# Substitutions in an antibody Fv against a tyrosine–tRNA ligase S4 domain

The starting design is an antibody Fv modelled against the S4 RNA-binding domain of tyrosine–tRNA ligase from Corynebacterium efficiens.

Target sequence: RTIVDLLIASGLVDSRGAARRTISEGGAYVNNERITADDWEPSESDLLHGQWLVLRKGKKNFAGVKI

Starting design: VH: QVQLVQSGAEVKKPGASVKVSCKAFGYTFTDFPIHWVRQAPGQGLEWVGWIDADDGFTNYAQKFQGRVTMTRDTSISTAYMELSRLRSDDTAVYYCARKYEEDGDYYGFAYWGQGTMVTVSS VL: DIQMTQSPSSVSASVGDRVTIACRASQSIDDQLNWYQQRPGKAPQLLIYAASKLLSGVPSRFSGSGSGTDFTLTINSLQPEDFATYYCQQDEGKSYTFGGGTKLEIK

Modelled complex:
């Protein structure tokens, strides 16, 4: 699953277009690190407690995603 | 009301640099990137890049990579664009712009500075 | 970079006419297309975002349609203030490219 898929799954965006706009504006973060490539995928080392990612849209909108 | 106010016109010689400022009013400066767009006389619009006003992260159009530097000063809500090694085809009006935001999503450029004319001539 | 092709490059029309302006993307951009109006000596003004949504305060005679690669701006019943240059612009890629513009002139 790409960052686009994860942003949708998290409910932070409701479409692939919104996800890509968020990424291109520099507003997409995983575990507080900016994601600049729309094909980015998490690795096992990114998982918090072996199963979670913390996504952020912009400066203030957070969501957890369980892998 | 969102307002972007830019520095005045500049005349430069080839090989010089220019730094244009853009002061933001009417919103929290650090919440939105500042984009830069230029327009050569009688020509269309060309995106230059953006800067995240909060942490200073930048994204430049490939054409300008290596010649443009964008910075900001959050204490005075001001973004800057510096273009180096100027040549005559850099003559243009340079605009700063901010995106329209609706429900946490960013869309088109709804807010524009008045433009700064940069003329490069020998 | 995603290339944006506008046509026509210019059009002459009369007050009251209906005008359409086309914009084509070199690859799918879904609905990530904006339209701007620019009067001489002024900064561009956003009219339409997300292909078809009118910005608040934009007259209802403006409409946008399309998705994927082919988009249209339509102006119904032209008014004197509509004689300007119109640009499309994509938000899909990191490059934010604009079309070449369409100059709308009074006949």
């Amino acid at each position: 699953r790409t960052i686009v898929d994860l942003l949708i799954a998290s409910g932070l965006v409701d479409s692939r277009g919104a996800a890509r706009r968020t990424i291109s504006e520099g507003g997409a973060y995983v575990n507080n690190e900016r994601i600049t490539a729309d094909d980015w995928e998490p690795s096992e080392s990114d998982l918090l407690h072996g199963q979670w990612l913390v996504l952020r849209k912009g400066k203030k909108n957070f969501a957890g995603v369980k892998i | 009301q969102v307002q972007l106010v830019q520095s005045g016109a500049e005349v430069k010689k080839p090989g010089a640099s220019v730094k244009v400022s853009c002061k933001a009013f009417g919103y929290t400066f650090t919440d939105f990137p500042i984009h830069w767009v230029r327009q050569a006389p009688g020509q269309g619009l060309e995106w230059v890049g953006w800067i995240d006003a909060d942490d200073g992260f930048t994204n430049y159009a490939q054409k300008f990579q290596g010649r443009v530097t964008m910075t900001r000063d959050t204490s005075i809500s001001t973004a800057y664009m510096e273009l180096s090694r100027l040549r005559s085809d850099d003559t243009a009006v340079y605009y700063c712009a901010r995106k329209y935001e609706e429900d946490g999503d960013y869309y088109g450029f709804a807010y524009w500075g008045q433009g700064t004319m940069v003329t490069v001539s020998s | 970079d995603i290339q944006m092709t506008q046509s026509p490059s210019s059009v002459s029309a009369s007050v009251g006419d209906r005008v359409t302006i086309a914009c084509r993307a070199s690859q799918s951009i879904d609905d990530q297309l904006n339209w701007y109006q620019q009067r001489p000596g002024k900064a561009p003004q956003l009219l339409i975002y997300a292909a078809s949504k009118l910005l608040s305060g934009v007259p209802s005679r403006f409409s946008g349609s399309g998705s994927g690669t082919d988009f249209t701006l339509t102006i119904n019943s032209l008014q004197p203030e509509d004689f300007a240059t119109y640009y499309c612009q994509q938000d899909e890629g990191k490059s934010y490219t604009f079309g070449g513009g369409t100059k709308l002139e009074i006949k």

Binder residues are marked HC (heavy chain) or LC (light chain) and numbered sequentially along each chain, not by an antibody scheme. CDR-H3 and the light-chain loops gather around a target helix bearing R20, R21, S24 and E25, while CDR-H2 reaches the target loop residues R34, T36 and K59. All structures here are computed, and each effect comes from comparing predicted interfaces rather than from a measurement. Each trial is judged against the baseline, the best design up to that point.

1. What happens when HC D54F is paired with LC Q32D? Predicted binding is essentially unchanged, so the starting design remains the baseline. HC F54 still rests against target K59 but cannot form the aspartate's salt bridge. LC D32 trades packing against target G17 and R21 for a salt bridge to R21. Nearby, LC D31 loses its bridge to that arginine, and HC D105 turns to it from target K57. The gains and losses may roughly cancel.

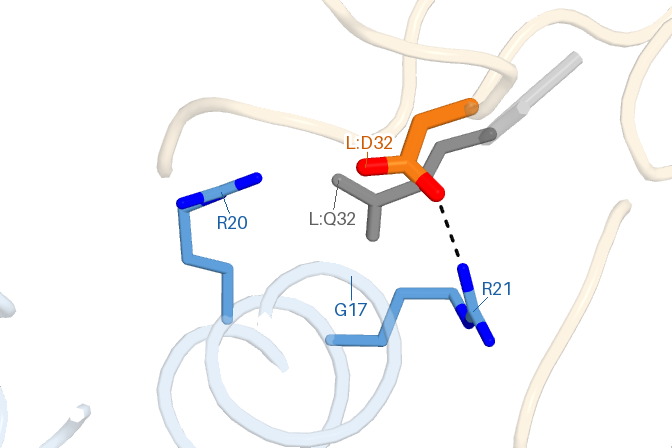
LC Q32D is shown with the old side chain in gray, the new one in orange, and target G17, R20 and R21 in blue. In every panel, a dashed line is a polar contact in that particular model; the text follows the consensus of the predictions, so the two can differ.

2. How does the design respond to HC F57Q with HC G104E? The pair is predicted to destabilize the complex and is not kept. In the baseline, HC F57 lies against target R34 and T36, and the HC G104 backbone hydrogen-bonds to target K57. The variant cannot be placed reliably, so its contacts are unknown. Losing either the ring's flat surface or the glycine's flexibility could be responsible.

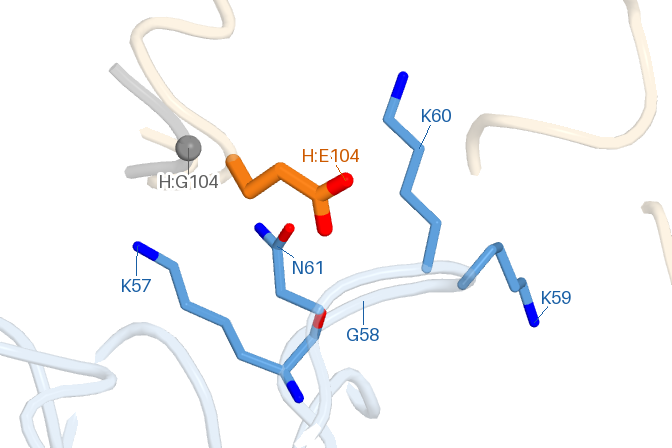
HC G104E is shown beside target K57, G58, K59, K60 and N61.

3. What does LC K94Y do in CDR-L3? It leaves predicted binding about the same, and the baseline stands. The lysine hydrogen-bonds to the backbone of target T36. The tyrosine instead bonds to the backbone of target I23 and leans on I23, S24 and T36. A broader footprint does not necessarily make a better interface.

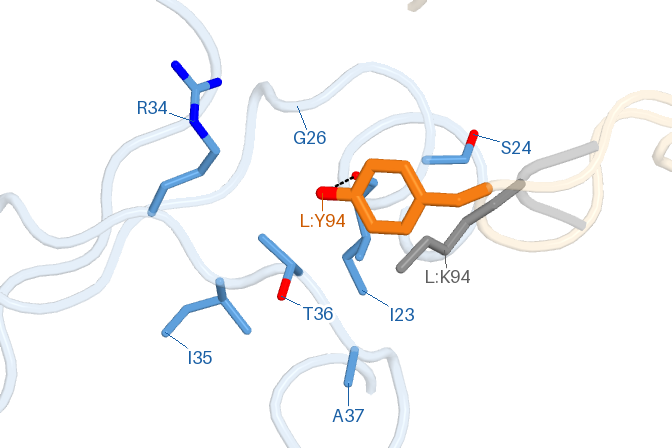
LC K94Y is shown with nearby target residues, including I23, S24 and T36.

4. What is the effect of HC F57G alone? Predicted binding is reduced, and the phenylalanine stays. Glycine removes the side chain that covers target R34 and T36, and no dependable arrangement of the complex emerges. This single substitution shows that the position matters, probably through the ring's packing, although a more flexible CDR-H2 could also contribute.

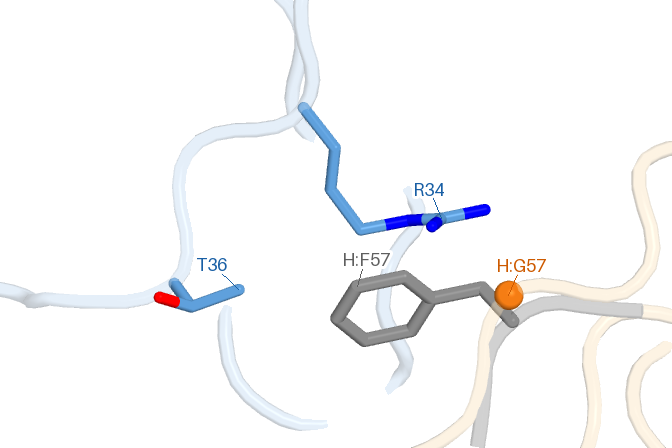
HC F57G is shown next to target R34 and T36.

5. How do HC D52G and HC F57Y fare together? They are predicted to destabilize the complex, so neither is carried forward. The baseline's HC D52 forms salt bridges with target R34 and K59, while HC F57 contacts R34 and T36. The variant's position on the target is uncertain. Because tyrosine preserves the ring and glycine removes the charge, HC D52G is the likelier cause.

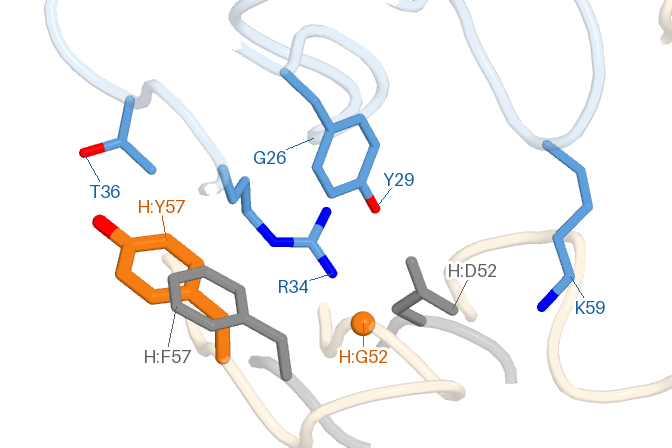
HC F57Y and HC D52G are shown with target G26, Y29, R34, T36 and K59.

6. What follows from combining HC D55I with HC Y107K? Predicted binding is greatly reduced, and the baseline holds. HC D55 normally pairs with target R34, and HC Y107 sits against target R21. With no trustworthy model of the new contacts, chemistry offers only possibilities: isoleucine cannot make the salt bridge, and lysine may be repelled by R21.

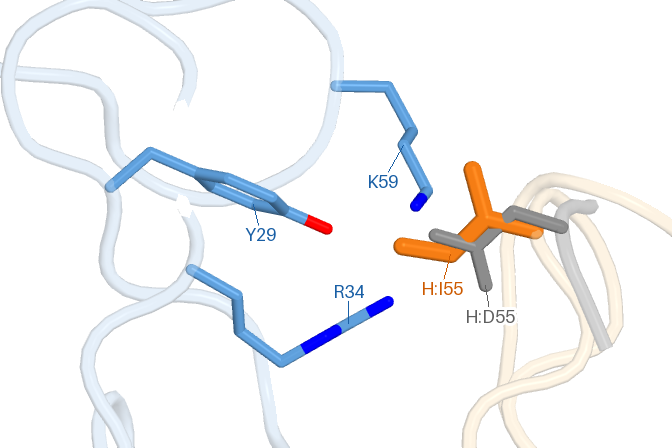
HC D55I, with the variant laid onto the earlier design's pose, is shown near target Y29, R34 and K59.

7. What about HC Y107I together with LC E92Y? This pair is predicted to stabilize the complex and becomes the baseline. LC Y92 keeps the packing against target R20, giving up a salt bridge there but also removing a negative charge near target D38. HC I107 only grazes target R21, where the tyrosine rested. That arginine gains salt bridges with HC D105 and LC D91 while losing LC D31, and HC D105 leaves target K57 and the like-charged D14. Relief of repulsion may explain the gain, though neither substitution is tested alone.

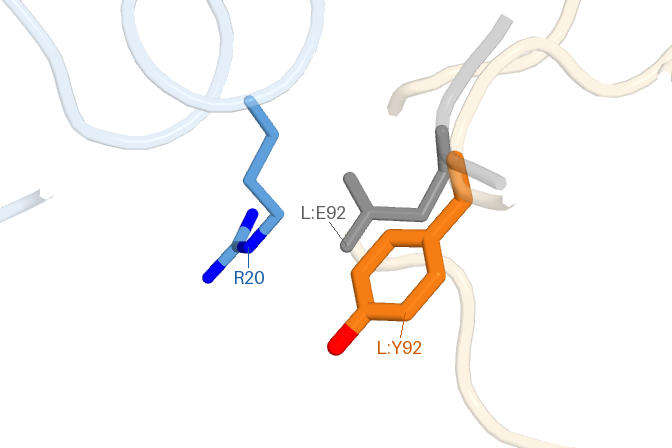
LC E92Y is shown beside target R20.

8. How do HC D105W and HC Y106K affect the complex? They are predicted to destabilize it severely and are discarded. In the baseline, HC D105 touches target A18 and bridges to R21, while HC Y106 lies against target E25. The variant has no reliably modelled placement. Replacing an acid with a bulky ring and adding a positive charge next door plausibly suits the surroundings of R21 poorly.

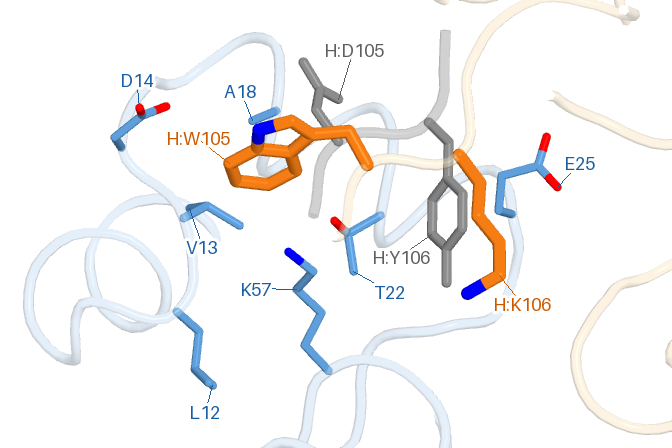
HC D105W and HC Y106K are shown with target residues including D14, A18, T22, E25 and K57.

9. What comes of HC K99R in CDR-H3? Predicted binding is improved, and the arginine joins the baseline. Like the lysine, it packs against target E25 and forms a salt bridge with it. Around it, HC Y106 gains contact with target R21, LC K94 and LC Y96 gain hydrogen bonds to the backbones of target T36 and S24 respectively, and LC Y96 loses its bond to the E25 side chain. Arginine's broad, flat charged group may fit the glutamate better and help neighbouring loops settle.

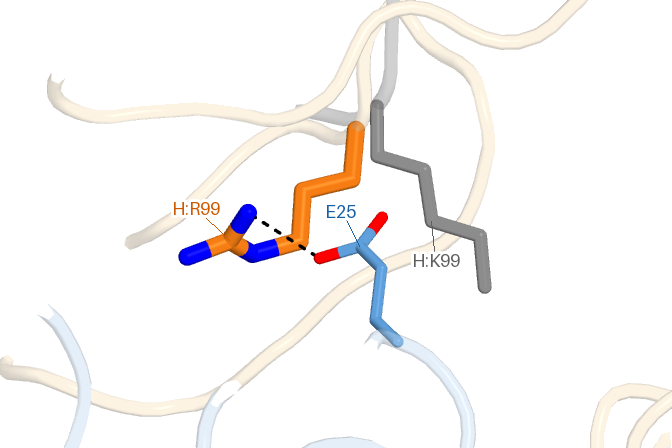
HC K99R is shown with target E25.

10. Where does HC D105S with HC Y106R leave the design? Predicted binding is sharply reduced, so the baseline is retained. HC S105 offers target R21 a hydrogen bond in place of a salt bridge. HC R106 gains a salt bridge to target E25 but loses the tyrosine's packing across R21, T22, E25 and K57. HC R99 now lies close to the like-charged R21, and light-chain bonds to the target backbone at T36 and E25 disappear. The new ion pair apparently cannot repay these costs.

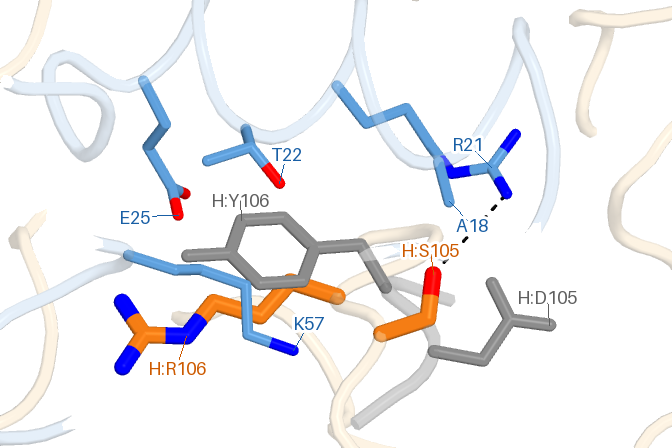
HC Y106R and HC D105S are shown with target A18, R21, T22, E25 and K57.

11. What happens with HC D105R and HC Y106N? The complex is predicted to be strongly destabilized, and both are dropped. HC R105 loses the salt bridge to target R21 and merely brushes D14 and A18. HC N106 still contacts R21 and hydrogen-bonds to target T22, but no longer covers E25 or K57. Bonds from HC G104 to target K57 and from LC Y96 to the target S24 backbone also go. Trials 8, 10 and 11 all remove both the acid and the ring, so they cannot show which loss matters more.

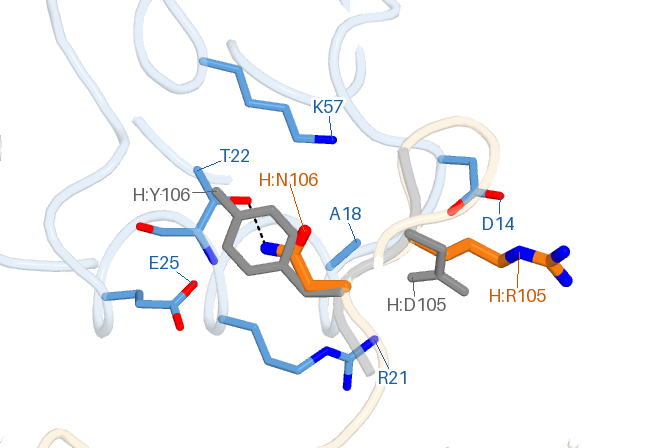
HC Y106N and HC D105R are shown among target D14, A18, R21, T22, E25 and K57.

12. How does HC P33N perform alongside LC Q32D? Predicted binding is about unchanged, and neither is adopted. In CDR-H1, HC N33 keeps the proline's contact with target E25 and adds a hydrogen bond to its backbone. LC D32 forms salt bridges with target R20 and R21, replacing the glutamine's packing against G17 and R20 and its hydrogen bond to R20. Meanwhile HC Y106 stops packing against R21, and LC Y96 shifts a hydrogen bond from target S24 to E25. Polar groups must shed water to pair up, which may limit the benefit.

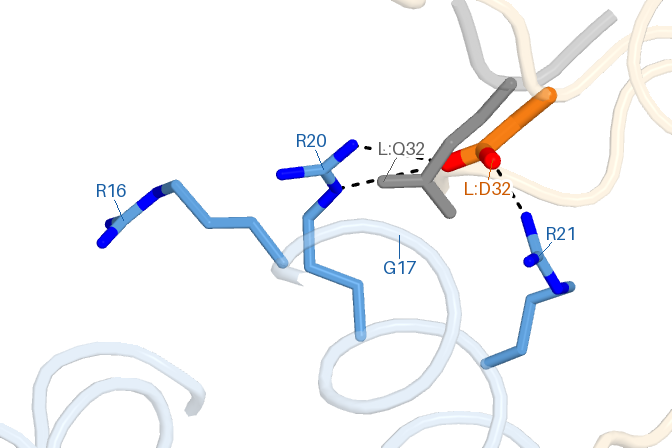
LC Q32D is shown beside target R16, G17, R20 and R21.

13. What does HC Y106F do on its own? Predicted binding stays much the same, and the baseline keeps its tyrosine. Phenylalanine still lies against target R21 and E25, without the contacts to T22 and K57 or the backbone hydrogen bond to R21. The hydroxyl therefore seems dispensable when the ring remains.

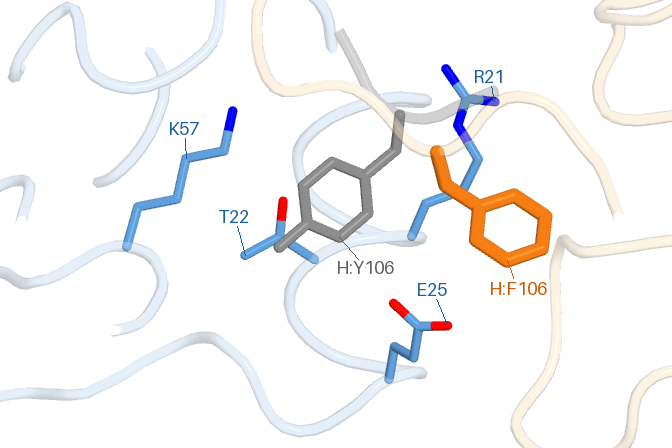
HC Y106F is shown with target R21, T22, E25 and K57.

14. What results from HC D55P plus LC Y96R? Predicted binding is greatly reduced, and the pair is set aside. In the baseline, HC D55 bridges to target R34, while LC Y96 rests on target S24 and hydrogen-bonds to its side chain and to the backbones of S24 and E25. The variant's contacts cannot be read with confidence. Proline removes a charge and may distort CDR-H2, and arginine may fit poorly in the tyrosine's place.

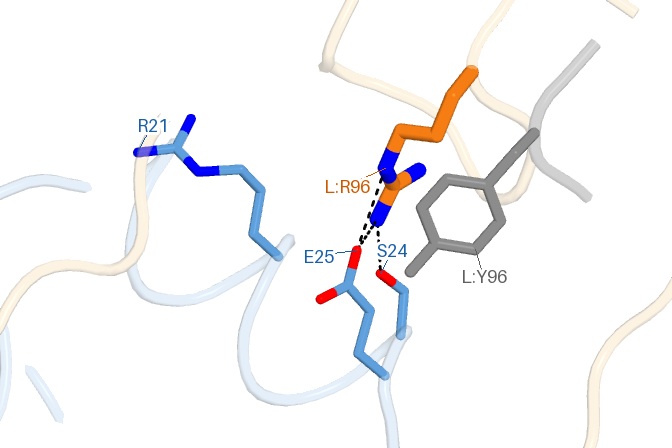
LC Y96R is shown near target R21, S24 and E25.

15. How does the complex take HC T30S with LC Q32Y? The two are predicted to destabilize it markedly, leaving the baseline in place. HC S30 loses only a marginal contact with target K59. LC Y32 stays against target G17 but moves from R20 to R21, giving up a hydrogen bond. HC I107 now also packs against R21, while HC G104 and HC Y106 lose their backbone bonds to target K57 and R21, and HC Y106 comes off target E25. The larger LC side chain may be displacing CDR-H3, though this trial does not isolate it.

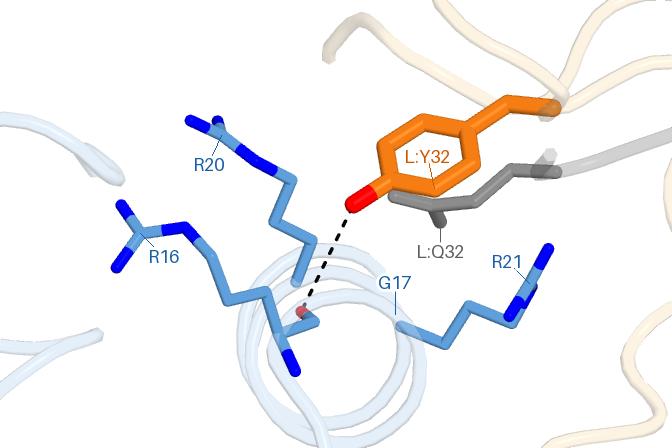
LC Q32Y is shown with target R16, G17, R20 and R21.

16. What is the effect of HC F57Y by itself? Predicted binding is effectively unchanged, so the phenylalanine remains. Either ring lies against target R34, consistent with a need for a flat aromatic surface there. Although the baseline now differs, this supports the inference that HC D52G causes the loss in trial 5.

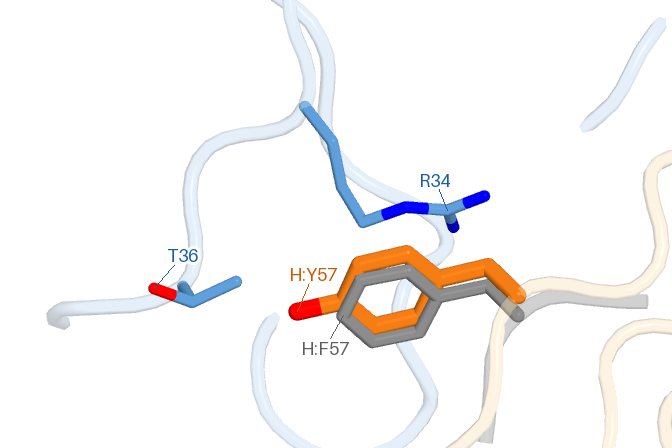
HC F57Y is shown beside target R34 and T36.

17. What happens when HC T30N accompanies HC G104K? Predicted binding is improved, and both enter the baseline. HC N30, like the threonine, hardly reaches target K59. HC K104 keeps the backbone hydrogen bond to target K57 and adds a salt bridge to D14 and a hydrogen bond to the G11 backbone, although HC Y106 loses its packing against target R21 and E25. The lysine's reach into this target loop is the likelier explanation, but the substitutions are only tested together.

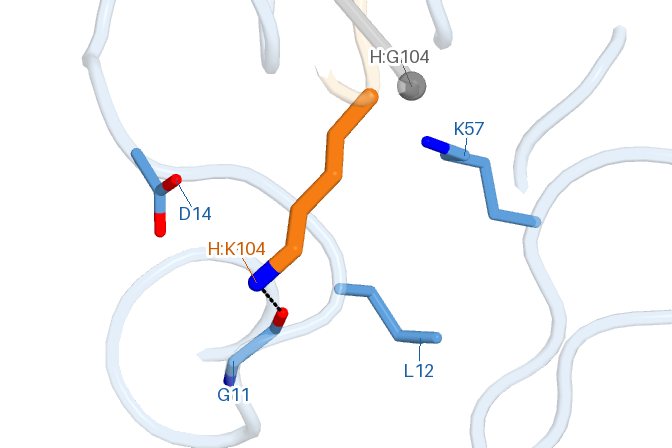
HC G104K is shown with target G11, L12, D14 and K57.

The best design in the series is that of trial 17, carrying HC T30N, HC K99R, HC G104K, HC Y107I and LC E92Y. Its predicted binding is greatly improved over the start, and its interface is modelled with confidence.

Final design: VH: QVQLVQSGAEVKKPGASVKVSCKAFGYTFNDFPIHWVRQAPGQGLEWVGWIDADDGFTNYAQKFQGRVTMTRDTSISTAYMELSRLRSDDTAVYYCARRYEEDKDYIGFAYWGQGTMVTVSS VL: DIQMTQSPSSVSASVGDRVTIACRASQSIDDQLNWYQQRPGKAPQLLIYAASKLLSGVPSRFSGSGSGTDFTLTINSLQPEDFATYYCQQDYGKSYTFGGGTKLEIK

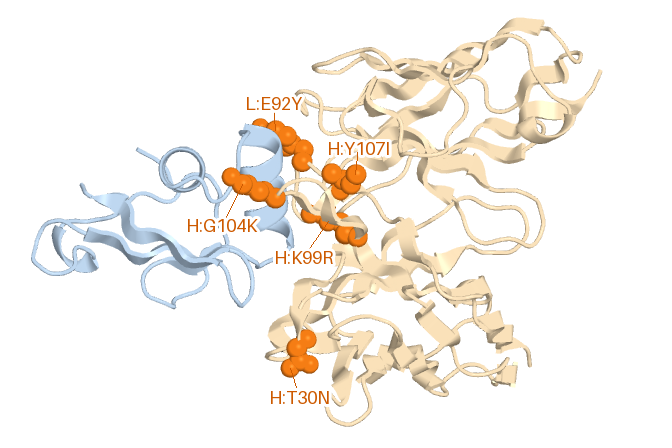
The whole final complex is shown with the target in pale blue, the binder in pale orange, and the side chains that differ from the start as orange spheres.

Along the target helix, the predictions favor matching charges locally. Target E25 is better served by arginine than lysine at HC 99, with HC H35 and HC W50 alongside and LC Y96 holding target S24. Target R21 pairs with the acids HC D105 and LC D91. Isoleucine at HC 107 and tyrosine at LC 92, the latter against target R20, are favored as a pair.

On the flanks, the predictions favor acids at HC 52 and HC 55 and an aromatic ring at HC 57 around target R34. They also favor lysine at HC 104 facing target D14, tested with asparagine at HC 30. HC 106 accepts tyrosine or phenylalanine, and LC 94 accepts lysine or tyrosine.

The predictions argue against stripping the ring from HC 57, or removing the acid and ring together from HC 105 and HC 106. Paired substitutions also suggest avoiding the loss of the acids around target R34, positive charge at HC 107 or LC 96, and a bulky ring at LC 32. An added salt bridge is best weighed against the packing and hydrogen bonds it displaces.